# Designing a nanobody against a Flexivirga DUF1232 protein

The target is a DUF1232 domain-containing protein from Flexivirga.

Target sequence: MGDAIEGIGLARLLASASFRRSREVAAQLAGDAAGLRQLLADVERKVFAVGSLTSSPRGVHVDIAGAMVEAHLEELTEPGLTAERRAVLTSDPRPRVVIAALHYLVTERDVVPDWLPTGHLDDLLVLQWASDVARGDLPLV

Starting nanobody, numbered sequentially rather than by an antibody scheme: QVQLQESGGGLVQPGGSLRLSCAASGSLESGTYFGWYRQPPGKQREWVATILSNGRIYYADSVKGRFAISRDNAKNTVYLQMNDLKPEDTAVYYCNALYGLAESWGQGTQVTVSS

The two are predicted to dock like this:
């Protein structure tokens, strides 16, 4: 056990106060088209400011999560969306977990310099987990 | 439900090349992402490459520099060009797509690199 990064457990990250806060925010954002647009804009700014975030293979999960939220937003803003369909979309836990992971990315570690070797690994691990859950490759809990 | 069908697998000698194709029944422009996974004999399925709707491309470290993913929207087809093939590349290769949150998989195509 020589690497501190290898010692970080995903279960610990998901149980953290920081991620629980992000899940709470995601529940509020799930039906908030303007809030989701702002979140996606914040993600874009983070990717621009931290160029190394998408230069590694794990960076694919930032783009996958962003695309999943864009798809959710497109459904929320469909012309003719019924109140019943909106309620179904808003209560769906799968988009919520992805929204939470993106909120965690843009909120935590904003002050961590991008020249540090351990940069944003925990953010990328959470995003990988969230995308796997949303696709049905892992259970929701 | 978008259906995916792979083709182009086969037997090849080490150092050789193959191009896999994945035909989609729906428009690629509606897709969230497309990718390739592989399942080596006796091992779990592993990620190989992904191409996103915005054109960004990612590769697993084991194939970077040797494999190239691409797409042809007019033909609704995603490709995996595999060069400098090695025996450890032997696997069933699966095409994968996500449309919204709806995931689709192909049936798989066998690639065998004989040593």
């Amino acid at each position: 056990m020589g690497d501190a990064i290898e010692g970080i457990g995903l279960a610990r990250l998901l149980a953290s106060a920081s991620f629980r806060r992000s899940r709470e925010v995601a529940a509020q954002l799930a039906g908030d088209a303007a809030g989701l647009r702002q979140l996606l804009a914040d993600v874009e700014r983070k990717v621009f400011a931290v160029g190394s975030l998408t230069s590694s293979p794990r960076g694919v999960h930032v783009d996958i999560a962003g695309a999943m939220v864009e798809a959710h937003l497109e459904e929320l803003t469909e012309p003719g969306l019924t109140a019943e369909r909106r309620a179904v979309l808003t209560s769906d836990p799968r988009p919520r977990v992805v929204i939470a992971a993106l909120h965690y990315l843009v909120t935590e570690r904003d002050v961590v310099p991008d020249w540090l070797p351990t940069g944003h690994l925990d953010d990328l691990l959470v995003l990988q987990w969230a995308s796997d859950v949303a696709r049905g490759d892992l259970p929701l809990v | 439900q978008v259906q995916l069908q792979e083709s182009g697998g086969g037997l090849v000698q080490p150092g050789g090349s193959l191009r896999l194709s994945c035909a989609a029944s729906g428009s690629l422009e509606s897709g969230t992402y497309f990718g390739w996974y592989r399942q080596p004999p006796g091992k779990q399925r592993e990620w190989v490459a992904t191409i996103l709707s915005n054109g960004r491309i990612y590769y697993a470290d084991s194939v970077k520099g040797r494999f190239a993913i691409s797409r042809d929207n007019a033909k609704n087809t995603v490709y995996l060009q595999m060069n400098d093939l090695k025996p450890e590349d032997t696997a069933v290769y699966y095409c994968n797509a996500l449309y919204g949150l709806a995931e689709s998989w192909g049936q798989g195509t066998q690639v065998t690199v004989s040593s």

All structures and binding effects here are computed, not measured.

## The loops facing target D63 and R135

Problem 1: Does the binder substitution Y58F raise, lower or preserve binding?

Solution: It lowers predicted binding sharply. In CDR2, Y58 hydrogen-bonds to target D63 and the backbone of G59. Phenylalanine lacks the hydroxyl, suggesting that those bonds matter. The starting design remains the reference, the best so far, on which each step builds.

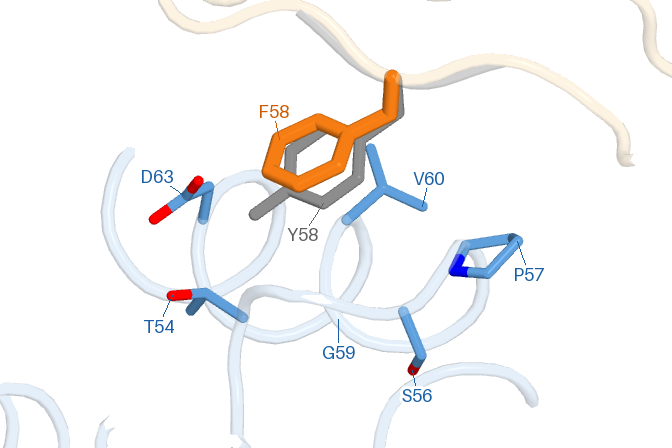
Y58F overlaid on the reference pose near target G59 and D63, with the old side chain gray, the new one orange and target residues blue. In every panel, a dashed line is a polar contact in that particular model; the description keeps to bonds found in a majority of the models.

Problem 2: Do Y33P, Y58K and L98K together weaken the interaction?

Solution: Yes, the modelled interaction weakens greatly. The original residues touch target I64, D63 and M68, respectively. The variant has no reliable placement, so the cause is unclear, and the reference stays.

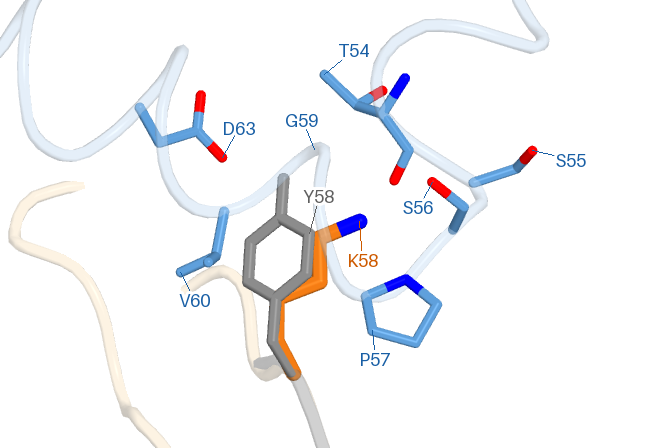
Y58K overlaid on the reference pose near target V60 and D63.

Problem 3: How do R56L, Y59Q and L98F change affinity?

Solution: They probably lower it greatly, and are dropped. Leucine cannot keep binder R56's salt bridge to target D63. That may contribute, but Y59, which grazes target P57, and L98, against M68 and R135, also change.

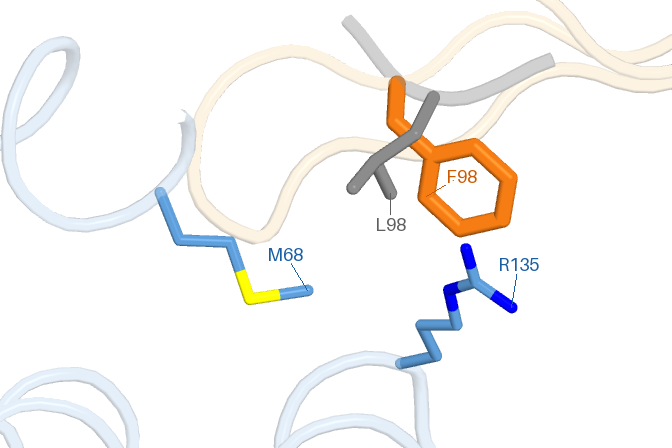
L98F beside target M68 and R135.

Problem 4: Does E103M raise, lower or preserve binding?

Solution: It lowers predicted binding steeply. In CDR3, E103 forms a salt bridge with target R135. Losing it plausibly outweighs any relief from the nearby negative charge of target D137, so glutamate stays.

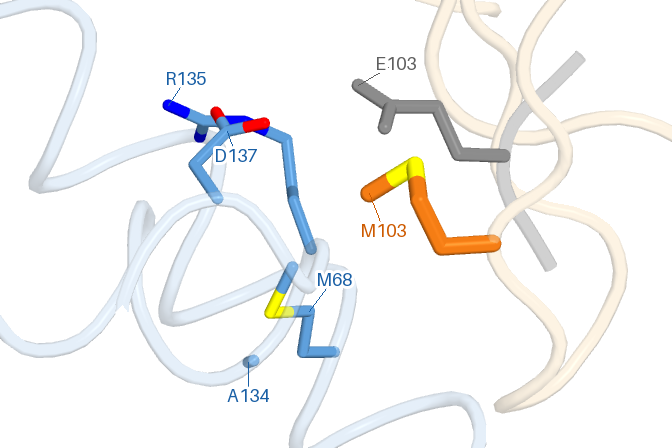
E103M near target R135 and D137.

Problem 5: Does Y58E weaken the interaction?

Solution: Yes, severely, according to the prediction. Binder Y58 rests against target P57, V60 and D63. Glutamate removes the ring and probably repels D63, so the reference is unchanged.

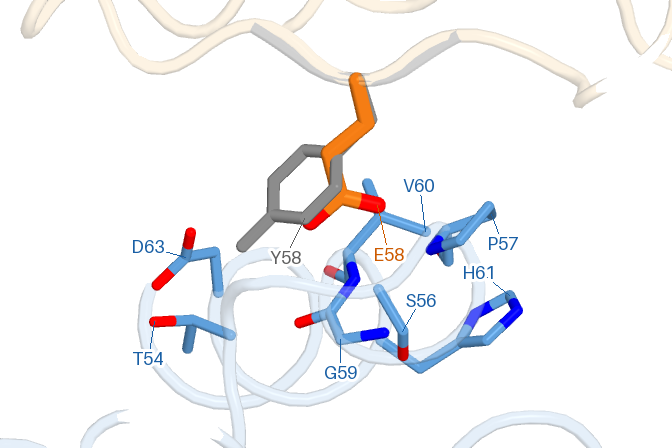
Y58E overlaid on the reference pose near target V60 and D63.

## Along the target helix from G59 to E74

Problem 6: How does Y33E change affinity?

Solution: It probably raises it, giving a new reference. In CDR1, Y33 lies against target I64 and hydrogen-bonds to R135, whereas E33 only brushes I64 and A67. Binder T32, L52 and L98 also lose some packing. However, binder Y99 gains contacts with target A71 and E74, and L101 with target A134, so the benefit may come from the nanobody settling differently.

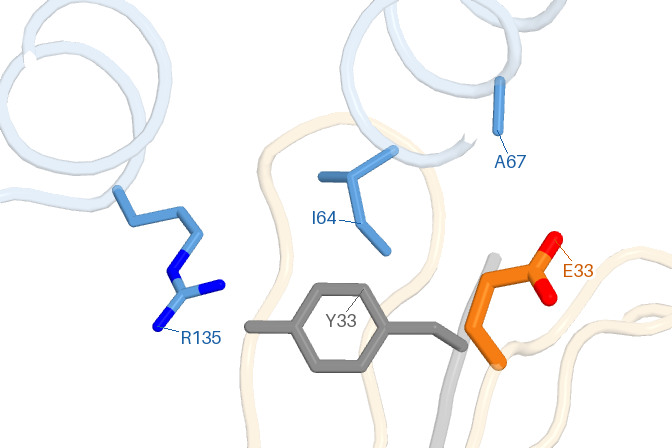
Y33E with target I64, A67 and R135.

Problem 7: Does Y99H raise, lower or preserve binding?

Solution: It raises predicted binding and is carried forward. In CDR3, Y99 touches target A71 and hydrogen-bonds to E74, while H99 makes no lasting contact. The contacts do not explain the gain.

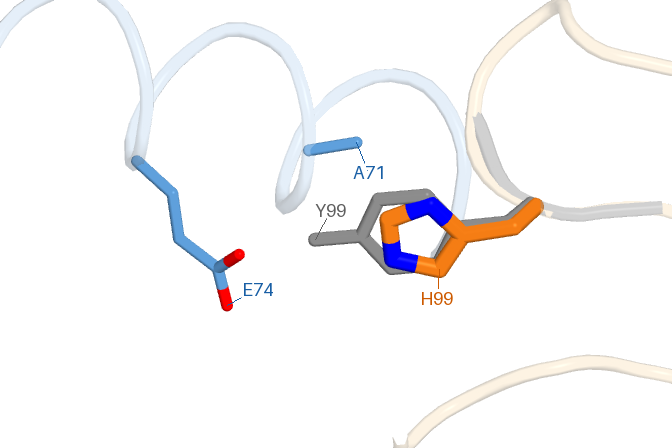
Y99H near target A71 and E74.

Problem 8: Do L52F, R56G, Y58F and L98Q weaken the interaction?

Solution: Yes, the computed loss is large, and none is kept. Binder L52, R56 and Y58 all meet target D63, while L98 touches I64 and R135. Removing both the R56 charge and the Y58 hydroxyl is a plausible cause, though this step isolates neither.

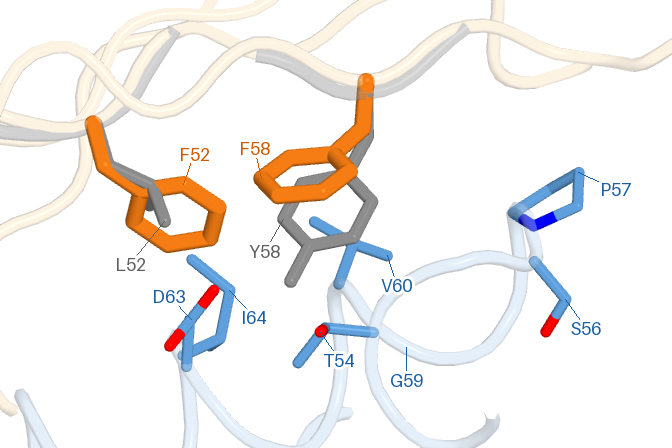
Y58F and L52F overlaid on the reference pose near target V60, D63 and I64.

Problem 9: How does T32L change affinity?

Solution: It probably lowers it substantially, so threonine stays. This CDR1 residue has no persistent target contact in the reference, and the variant cannot be placed confidently, leaving the loss unexplained.

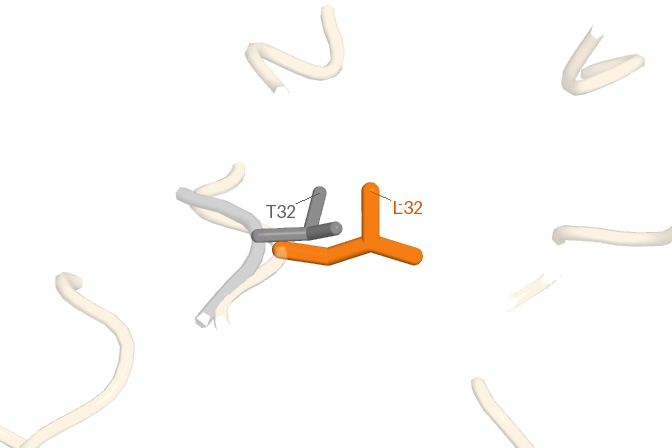
T32L overlaid on the reference pose, with no target residue close enough to draw.

Problem 10: Does Y58R raise, lower or preserve binding?

Solution: It lowers predicted binding sharply and is discarded. Arginine could in principle pair with target D63, but its flexible chain may not reproduce the way tyrosine positions a hydrogen bond while covering target T54 and V60.

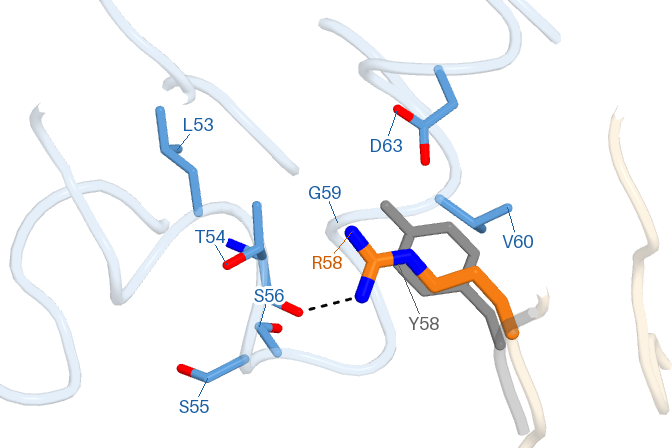
Y58R near target T54, V60 and D63.

Problem 11: Does G100R weaken the interaction?

Solution: Yes, the modelled interaction is much weaker, so glycine remains. In CDR3, G100 skims target M68 and A71. Arginine may crowd this spot or disfavor a loop shape that glycine allows.

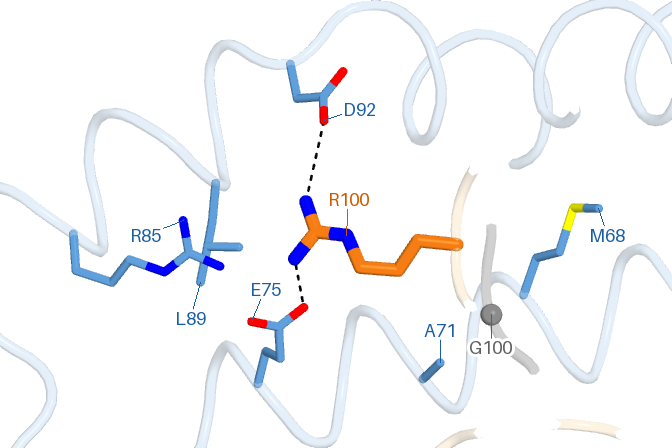
G100R near target M68, A71 and E75.

Problem 12: How do E33F, L52F and L101Y change affinity?

Solution: They probably raise it, and all join the reference. F33 keeps contact with target I64 and adds A67. F52 extends from target D63 onto V60 and I64. Y101 retains leucine's target partners, M68, R94, P95 and A134.

Binder N54 also gains a hydrogen bond to target D63, and R56 a salt bridge to target E44. The rings may cover the helix's nonpolar face better, but no single substitution can be credited.

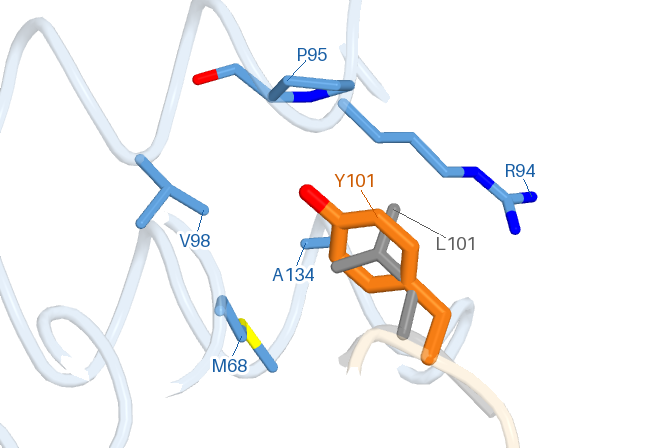
L101Y among target M68, R94, P95 and A134.

Problem 13: Does F52Y raise, lower or preserve binding?

Solution: It lowers predicted binding greatly, so F52 stays. Tyrosine still touches target D63 but loses V60 and I64, and the new bonds from binder N54 and R56 disappear. The added hydroxyl probably fits poorly against this nonpolar patch.

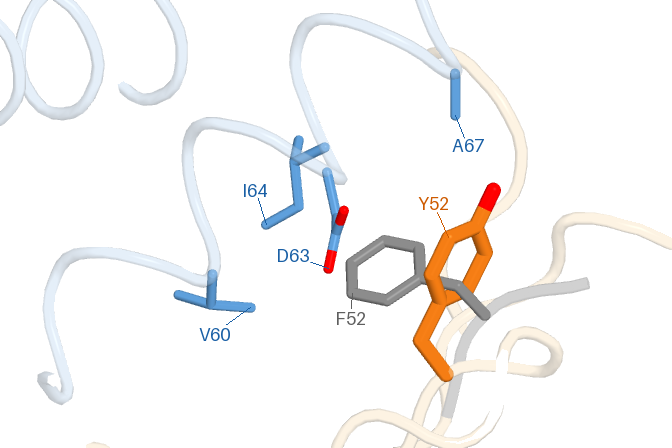
F52Y beside target V60, D63 and I64.

## The polar contacts at target T54, E74 and R135

Problem 14: Do T50Y, Y58H, L98N and E103D weaken the interaction?

Solution: No, the predicted interaction tightens, and this becomes the reference. Y50 keeps threonine's contact with target V60. H58 preserves the hydrogen bond to target D63 and bonds to the backbone of T54 instead of G59.

At target R135, N98 replaces leucine's packing with a hydrogen bond, and D103 forms a salt bridge that E103 no longer makes. Binder S30 gains a backbone hydrogen bond to target E74, while framework W47 loses its packing. Better polar pairing may explain the combined gain.

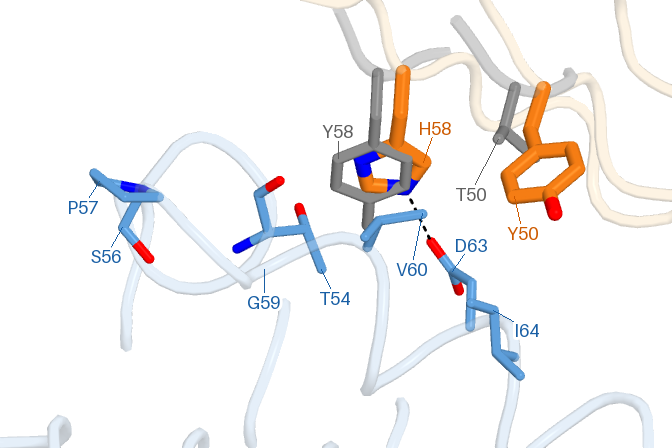
Y58H and T50Y near target T54, V60 and D63.

Problem 15: How do S30Q, S53L, H99F and Y101F change affinity?

Solution: They probably lower it sharply, and the reference holds. Q30 loses serine's hold on target E74, L53 loses a faint touch on E70, and F99 only grazes A71, where H99 now rests. F101 keeps its packing and adds a backbone hydrogen bond to target R94, but binder N98 loses its bond to R135. Together, the losses appear to dominate.

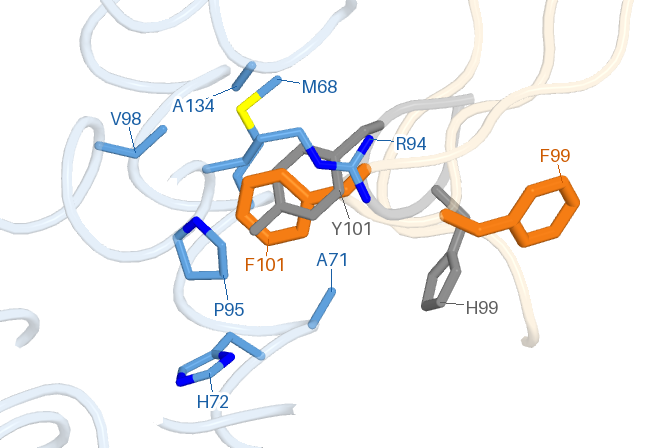
Y101F and H99F near target M68, A71 and R94.

Problem 16: Do R56K, N98D and D103F raise, lower or preserve binding?

Solution: They lower predicted binding greatly and are dropped. K56 keeps the salt bridge to target D63 but loses E44, V47 and T54. D98 takes over the bridge to target R135, which F103 merely leans against. Binder N54 and H58 also lose hydrogen bonds. Lysine may be unable to replace arginine's broad, branched tip, though the other substitutions could contribute.

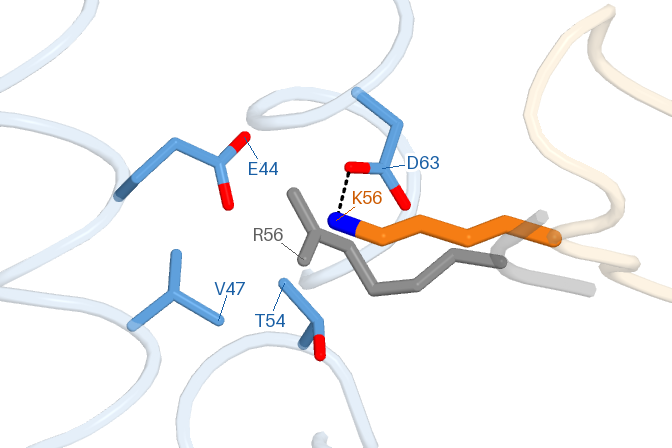
R56K with target E44, V47, T54 and D63.

## The whole interface

The best design comes from step 14. It has a confidently modelled interface and is predicted to bind far better than the start, from which it differs by Y33F, T50Y, L52F, Y58H, L98N, Y99H, L101Y and E103D.

Final sequence: QVQLQESGGGLVQPGGSLRLSCAASGSLESGTFFGWYRQPPGKQREWVAYIFSNGRIHYADSVKGRFAISRDNAKNTVYLQMNDLKPEDTAVYYCNANHGYADSWGQGTQVTVSS

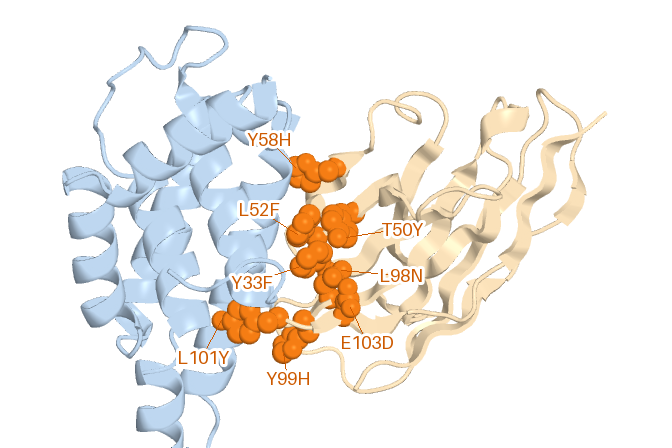
The final complex, with the target pale blue, the binder pale orange and side chains that differ from the start as orange spheres.

The predictions favor a polar network around target D63: binder N54, an arginine at 56 that also reaches target E44, and a hydrogen-bonding ring, tyrosine or histidine, at 58. Beside it, they favor aromatic residues at 33, 50 and 52 over target V60, I64 and A67, with Y101 covering target M68 and P95. Target R135 pairs with binder N98 and an acid at 103, and target E74 with the backbone of S30. Several of these preferences rest on grouped substitutions.

The predictions argue against phenylalanine or a charged residue at binder position 58, tyrosine at 52, a nonpolar residue at 103, leucine at 32 and arginine at 100.